# Mutating a nanobody against the MIB/HERC2 domain of MIB2

The target was the MIB/HERC2 domain of MIB2, an E3 ubiquitin-protein ligase from chicken (Gallus gallus). The site considered here spanned strands and neighbouring loops, with a mixture of aromatic, aliphatic, polar and charged side chains.

Target sequence: LTRITLKGTFQGAKVVRGPDWEWGNQDGGEGKTGRVVDIRGWDVETGRSVASVTWSDGTTNVYRVGHKGKVDLKCTVEA

Starting nanobody: EVQLVESGGGLVQPGRSLTLSCAASGFTSSINLMGWYRQAPGKQRELVAAIFGPLIDYADSVKGRFTISRDNAKNSIYLQMNSLRPEDTALYYCAADIFGNGRYDYWGQGTQVTVSS

Structure prediction before any mutation:
Amino acid sequence: LTRITLKGTFQGAKVVRGPDWEWGNQDGGEGKTGRVVDIRGWDVETGRSVASVTWSDGTTNVYRVGHKGKVDLKCTVEA
Amino acid sequence: EVQLVESGGGLVQPGRSLTLSCAASGFTSSINLMGWYRQAPGKQRELVAAIFGPLIDYADSVKGRFTISRDNAKNSIYLQMNSLRPEDTALYYCAADIFGNGRYDYWGQGTQVTVSS
């Protein structure tokens, strides 16, 4: 398992683009928030390496939360 | 029910191009891992290309020649195959990982691609 660098990434987590983001304004722009819908695997070796996220504009896409060592999301929850 | 239907295979000469299509139903393709696999007679089935949201990966043997893409409105994925070679001859399958564990759970029946002079 490659290192997981984004603490608190789980179903329902509130997130923004993370340090390895390379997907343009798919999130609606820097600082825009989304919610993690599901955590999924790319392969059988690491079953929790990508996350599907629904952004504030209602669109959903898939992002890395450890896949090939990349982290596309950062948790914003600061209760 | 989940269904995957491939089309676009055929007999072509080396150096030519083909586009394969895979129409998906029973699930939303844009948020599931999907891929193209191929199997030549007497060989193991091998991954050709995979797409998962914006993430794309290719087998080394097809990089630069094949392109996977998705049309969300048609719930379909495609494989554009350029500069075809005889070793690309195979039965090409569309596959999907519905359960989210990185294993491909559902497969189409396949479409034959034959590259021969």

Numbering ran sequentially along each chain and did not follow an antibody scheme. All structures and outcomes came from computational prediction, and none was confirmed by experiment.

Each round mutated the best binder so far, called the reference. The first reference was the starting nanobody, which could not be placed reliably on the target.

## Round 1: F52W + L55Y

F52W + L55Y left the prediction as poor as before. Both mutations put larger aromatic side chains into the binder's CDR2, but the added surface produced no dependable pose, so there were no contacts to interpret. The starting design remained the reference.

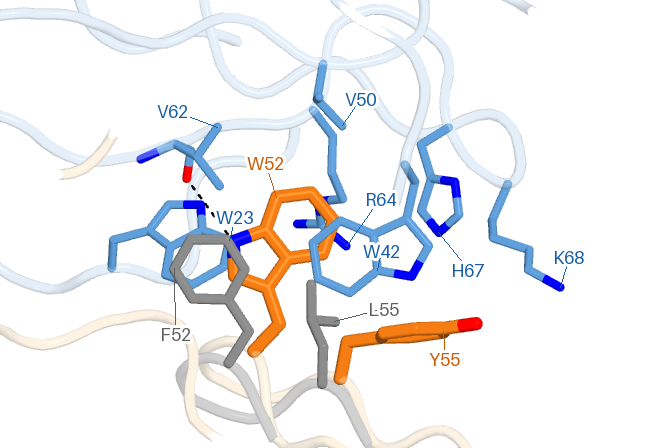
F52W + L55Y, with the old binder laid onto the new pose, showing old side chains in gray, new ones in orange and target residues including Trp23, Trp42 and Val62 in blue. Each close-up shows one of several predicted models, with close polar atoms joined by dashes; the discussion ignores those that don't recur across predictions.

## Round 2: L33F + P54E

L33F + P54E also made no predicted difference. With an aromatic ring added to CDR1 and an acid replacing the CDR2 proline, the binder's placement was still uncertain. Neither mutation was kept.

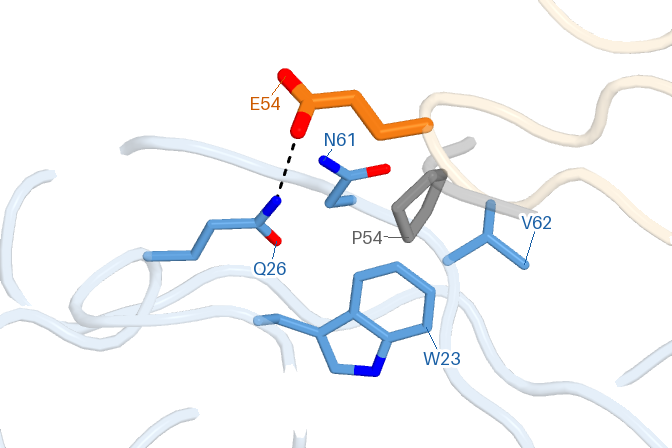
P54E with target Trp23, Gln26, Asn61 and Val62.

## Round 3: P54Q + N101D

P54Q + N101D brought a large predicted gain and became the reference. A defined pose emerged, in which binder Gln54 lay against target Trp23 and Asn61. Its side chain hydrogen-bonded to Asn61 and to the backbone of target Val62, while its own backbone also bonded to Asn61. Binder Asp101, in CDR3, only grazed target Gly41, Asp43 and Val44.

Glutamine offers an amide that both donates and accepts hydrogen bonds, as well as the backbone NH that proline lacks. That made Gln54 the likelier contributor, although this round did not separate the mutations.

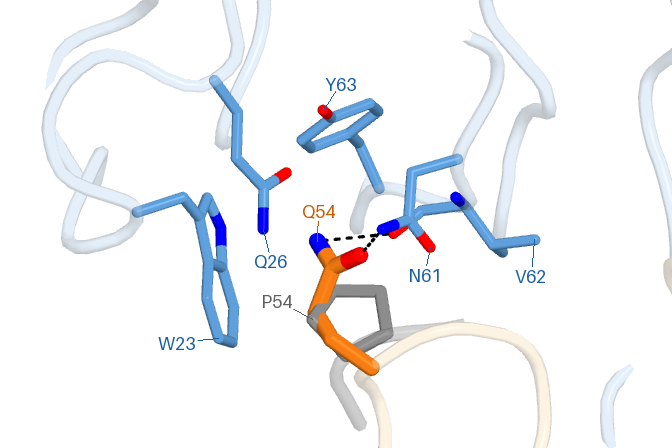
P54Q with target Trp23, Gln26, Asn61, Val62 and Tyr63.

## Round 4: F52L + Q54P

F52L + Q54P caused a large predicted loss and was discarded. In the reference, binder Phe52 rested against target Arg40, Trp42, Val50 and Val62, while Gln54 supplied hydrogen bonds nearby. With the ring and the amide both gone, the pose became unreliable again. Binder Asp101 was still present and evidently could not compensate.

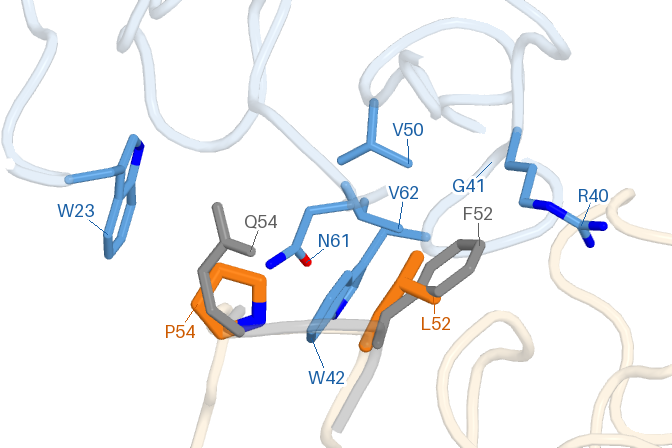
F52L + Q54P with target residues including Trp23, Arg40, Trp42 and Asn61.

## Round 5: I31T

I31T alone gave a large predicted gain and was carried forward. In CDR1, Ile31 had leaned on target Thr60, whereas the smaller, polar Thr31 just brushed target Arg40. The more telling changes lay elsewhere: Arg40 gained hydrogen bonds from binder Asn32 and from the backbones of binder Asp97 and Ile98.

Removing the isoleucine may have let CDR1 and CDR3 settle around the arginine. A mutation can thus help through other residues while making little contact itself.

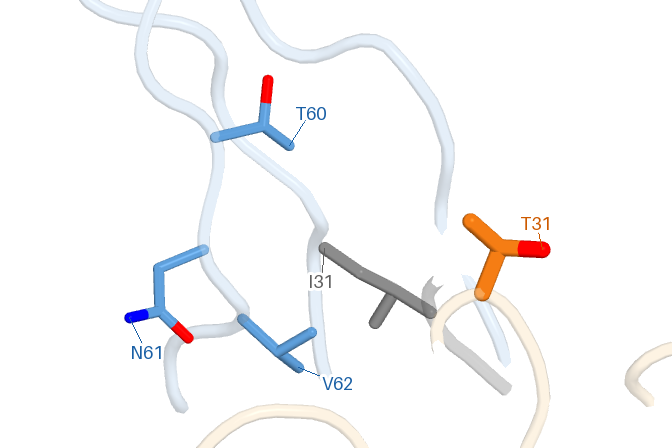
I31T with target Thr60, Asn61 and Val62.

## Round 6: T28S + I98L

The prediction was essentially unchanged by T28S + I98L, and the reference stood. Neither threonine nor serine at binder position 28 touched the target consistently. Leu98 kept only a faint contact with target Arg40 in place of the backbone hydrogen bond of Ile98. Bonds from binder Asp97 to Arg40 and from binder Gln54 to target Asn61 also disappeared, so the contacts did not explain the neutral result.

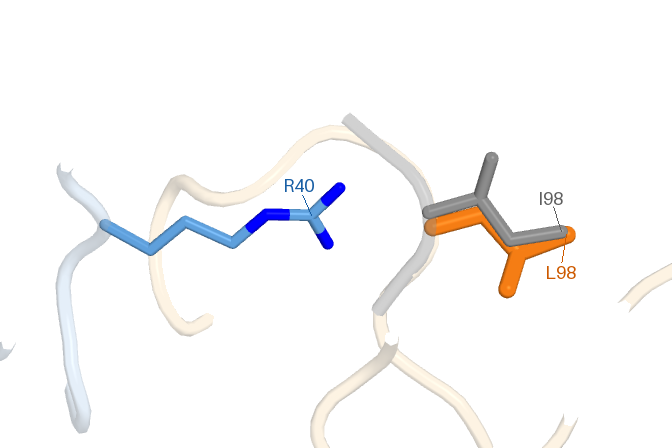
I98L with target Arg40.

## Round 7: Q54F + G102S

A large predicted loss followed Q54F + G102S. Binder Phe54 still lay against target Trp23 and Asn61 but made none of the glutamine's hydrogen bonds, which in this reference reached target Gln26, Asn61 and Val62. In CDR3, Ser102 bonded to the backbone of target Gly41 and contacted target Asp43, where glycine had merely skimmed the loop.

Binder Asp97 gained a salt bridge to target Arg40, but binder Asn32 and Ile98 lost their bonds to that arginine, and binder Gly100 lost its bond to Gly41. Binder Lys63 also approached the like-charged target Lys68. The new polar contacts apparently did not repay these costs, and the pair was dropped.

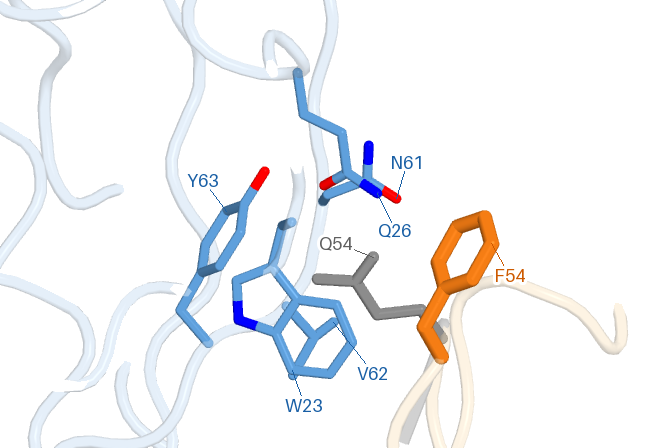
Q54F with target Trp23, Gln26, Asn61, Val62 and Tyr63.

## Round 8: L55I + G100W

L55I + G100W was set aside after a large predicted loss. Binder Leu55 had nestled among target Trp23, Trp42, Val50, Val62, Tyr63 and Arg64. Isoleucine, which branches closer to the backbone, no longer reached Val50 or Tyr63.

Binder Trp100 lay against target Asp38 and Arg40 but lacked the glycine's backbone bond to target Gly41. Bonds from binder Asn32 to Arg40 and from binder Gln54 to target Asn61 were lost too. Either the altered shape in CDR2 or the bulk in CDR3 could have been responsible.

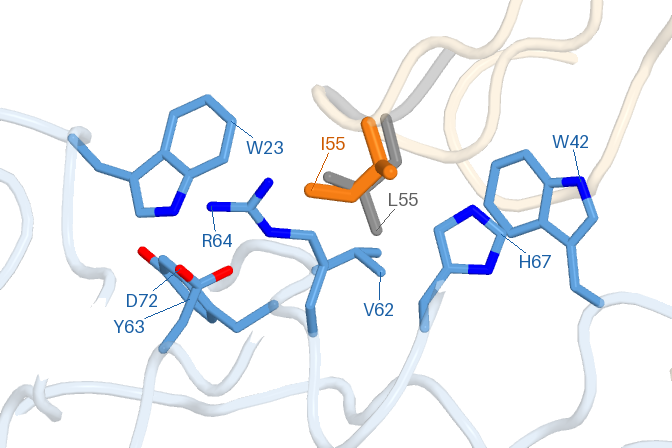
L55I with target residues including Trp23, Trp42, Val62, Tyr63 and Arg64.

## Round 9: I56L

I56L produced a predicted loss and was not kept. In CDR2, Ile56 had lightly touched target Trp42 and Lys68, while leucine retained only the Trp42 contact. The backbone bond from binder Asp97 to target Arg40 also vanished. With so little direct contact, the β-branched isoleucine may have served mainly to support the shape of CDR2.

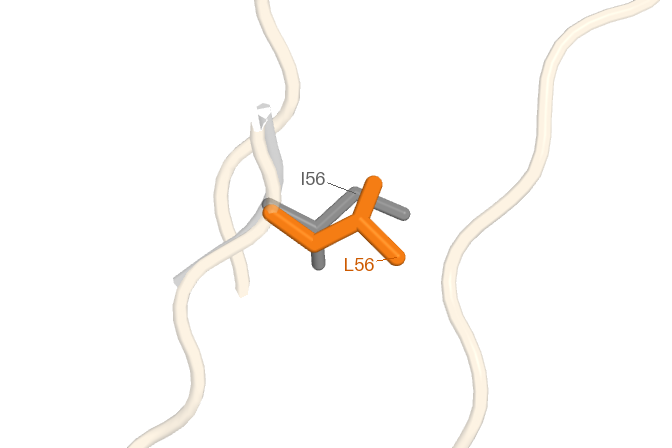
I56L, with no target residue near enough to be drawn.

## Round 10: Q54V + G100Q

Q54V + G100Q led to a large predicted loss, leaving the reference in place. The binder no longer had a trustworthy pose. Valine at position 54 lacked the reach and the amide that had engaged target Gln26, Asn61 and Val62. Glutamine at position 100 may also have disfavored the conformation that let the glycine bond to target Gly41.

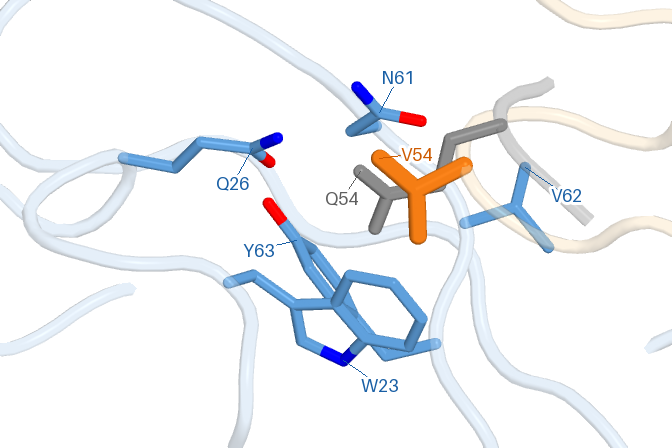
Q54V with target Trp23, Gln26, Asn61, Val62 and Tyr63.

## Round 11: N32Y + L55V

The result of N32Y + L55V was a predicted loss, and neither mutation was retained. Binder Tyr32 rested against target Arg40 instead of hydrogen-bonding to it, and the backbone bond from binder Asp97 to Arg40 went as well. The shorter Val55 kept target Trp42, Val62 and Arg64 but lost Trp23, Val50 and Tyr63. Both the polar and the hydrophobic contacts had thinned, and either could account for the outcome.

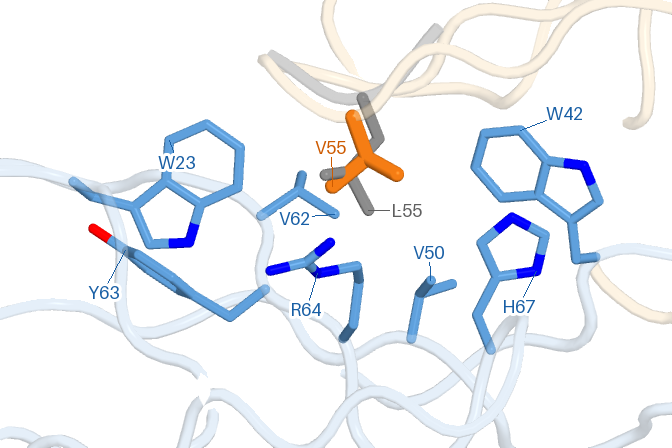
L55V with target residues including Trp23, Trp42, Val50, Val62 and Tyr63.

## Round 12: S29A + F99S

S29A + F99S yielded a slight predicted gain and became the reference. Neither binder position, 29 in CDR1 or 99 in CDR3, made lasting contact with the target before or after. The contacts therefore offered no explanation, though a subtle effect on loop conformation was possible.

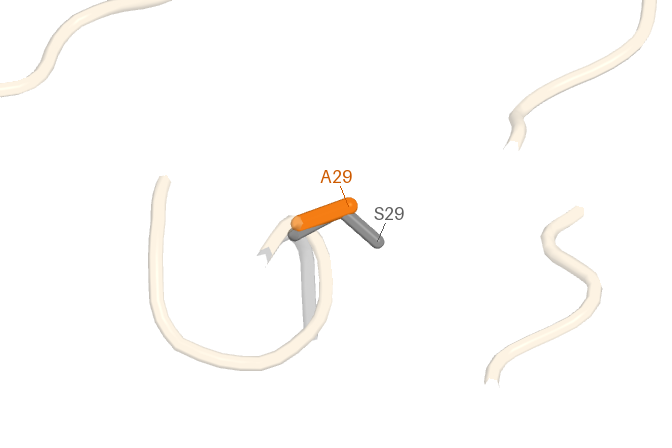
S29A, with no target residue close enough to show.

## Round 13: I51W + L55Y

With I51W + L55Y came a large predicted loss, and the pair was rejected. The binder could no longer be placed with confidence. Its Ile51 had only grazed target Trp42, so tryptophan there may have disturbed the nanobody's own packing. Tyrosine may have been too large or too polar for the space that binder Leu55 filled beside target Trp23 and Trp42.

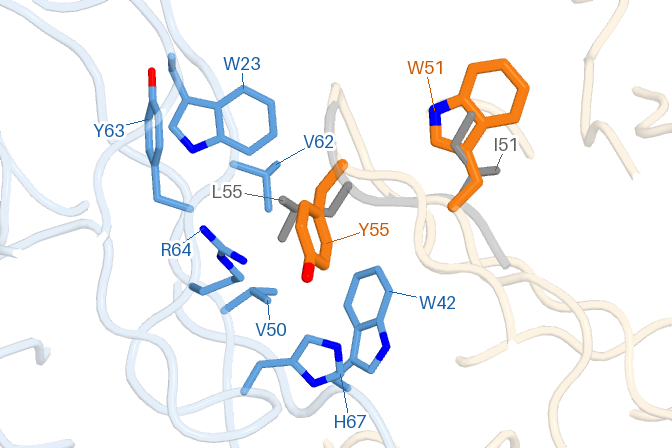
I51W + L55Y with target residues including Trp23, Trp42, Val50 and Val62.

## Round 14: F52L + D101N

F52L + D101N registered a predicted loss and was not adopted. Binder Leu52 kept contact with target Trp42 and Val62 but missed Arg40 and Val50, which the broader phenylalanine ring had covered. Binder Asn101 stayed at the margin, much like the aspartate. Elsewhere, binder Asp57 gained packing against target Lys68, and binder Gln54 lost its backbone bond to target Asn61.

The missing ring seemed the likelier cause. Because a pose survived here with both Leu52 and Asn101, the result also pointed to position 54 as the main factor in rounds 3 and 4.

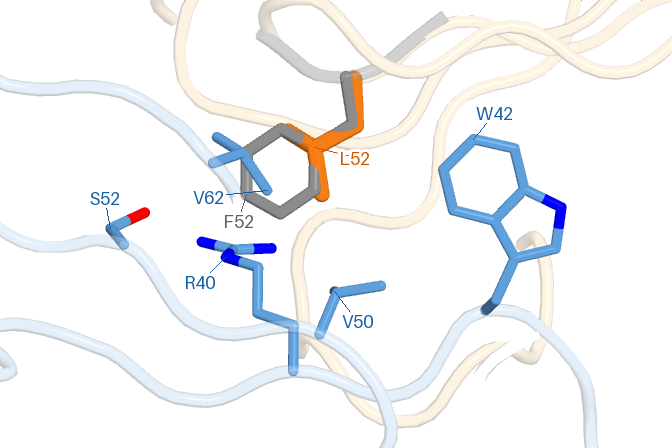
F52L with target Arg40, Trp42, Val50, Ser52 and Val62.

## Round 15: I98R + G100W

I98R + G100W incurred a large predicted loss and was discarded. Binder Ile98 touched target Arg40 only faintly in this reference, and Arg98 made no consistent contact, perhaps because the charges repelled. Binder Trp100 again lay against target Asp38 and Arg40, this time keeping the backbone bond to target Gly41.

Arg40 gained a bond from the backbone of binder Thr31 but lost those from binder Asn32 and Asp97. Both Trp100 variants thus lost the Asn32 bond, suggesting crowding around the arginine, although G100W was never tested alone.

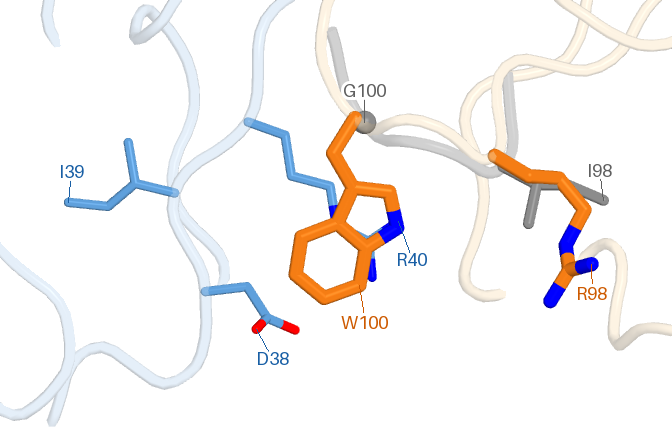
I98R + G100W with target Asp38, Ile39 and Arg40.

## Round 16: I51W + Q54M

For I51W + Q54M the predicted loss was large, and the reference held. Binder Trp51, like isoleucine, scarcely met target Trp42. Binder Met54 kept its packing and backbone bond with target Asn61 but lost the side-chain hydrogen bonds and the contact with target Trp23. Binder Arg103 left target Val44, while binder Asp57 gained packing against target Lys68.

Methionine is close to glutamine in length, so the outcome fitted a need for the amide, though the tryptophan may have shared the blame.

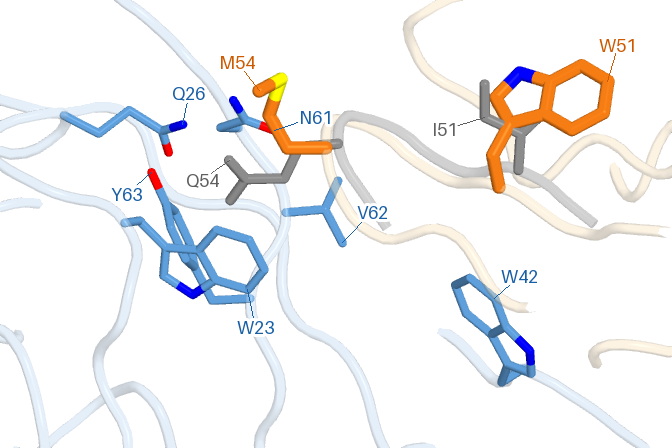
I51W + Q54M with target residues including Trp23, Gln26, Trp42 and Asn61.

## Round 17: D101H

D101H was about neutral in the prediction and was not carried forward. Histidine skimmed target Gly41, Asp43 and Val44 just as aspartate had, suggesting that binder position 101 did not need a negative charge. The backbone bond from binder Gln54 to target Asn61 and the bond from binder Asp57 to target Trp42 disappeared at no evident cost.

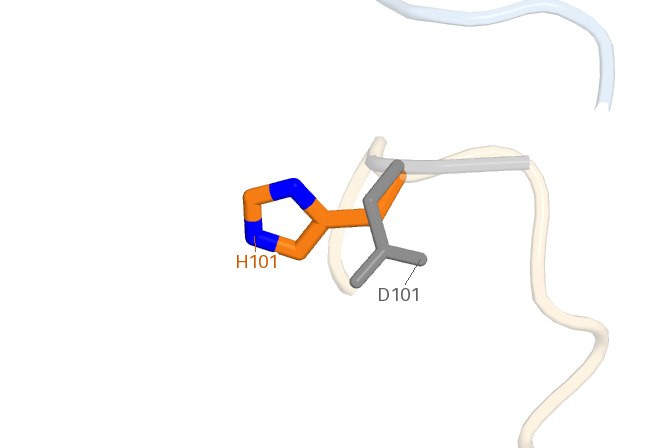
D101H, with no target residue near enough to appear.

## What the predictions favored

The best design was the reference established in round 12. It carried S29A + I31T + P54Q + F99S + N101D, with a confidently modelled interface and a large predicted gain over the start.

Final nanobody: EVQLVESGGGLVQPGRSLTLSCAASGFTASTNLMGWYRQAPGKQRELVAAIFGQLIDYADSVKGRFTISRDNAKNSIYLQMNSLRPEDTALYYCAADISGDGRYDYWGQGTQVTVSS

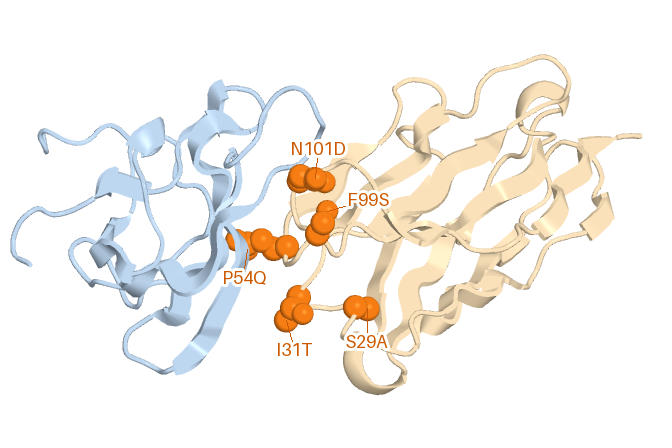
The whole final complex, with the target in pale blue, the binder in pale orange and the side chains that differ from the start as orange spheres.

The predictions favored a closely fitted CDR2. They preferred a phenylalanine ring at binder position 52, spanning target Arg40, Trp42, Val50 and Val62, and a leucine at 55, filling the patch around target Trp23, Trp42 and Tyr63. At 54 they preferred glutamine, whose amide reached target Gln26, Asn61 and the Val62 backbone.

Around this core, binder Leu33 and Ala50 lay against target Trp42. Binder Asp57 hydrogen-bonded to target Trp42 and His67 and formed a salt bridge with target Lys68, while binder Arg103 rested on target Val44. Alternatives at these positions went largely untested.

Target Arg40 was best served by polar partners, namely binder Asn32 and the Asp97 backbone, with threonine in preference to isoleucine at binder position 31. Beside it, a glycine at binder position 100 paired backbone to backbone with target Gly41.

Although mostly drawn from paired mutations, the predictions argued against proline or hydrophobic side chains at binder position 54, leucine at 52, β-branched or aromatic residues at 55, and bulky ones at 32, 51 and 100. Even swapping Ile56 for leucine carried a predicted cost. As modelled, this target favored matched shape and well-placed hydrogen bonds over added hydrophobic bulk.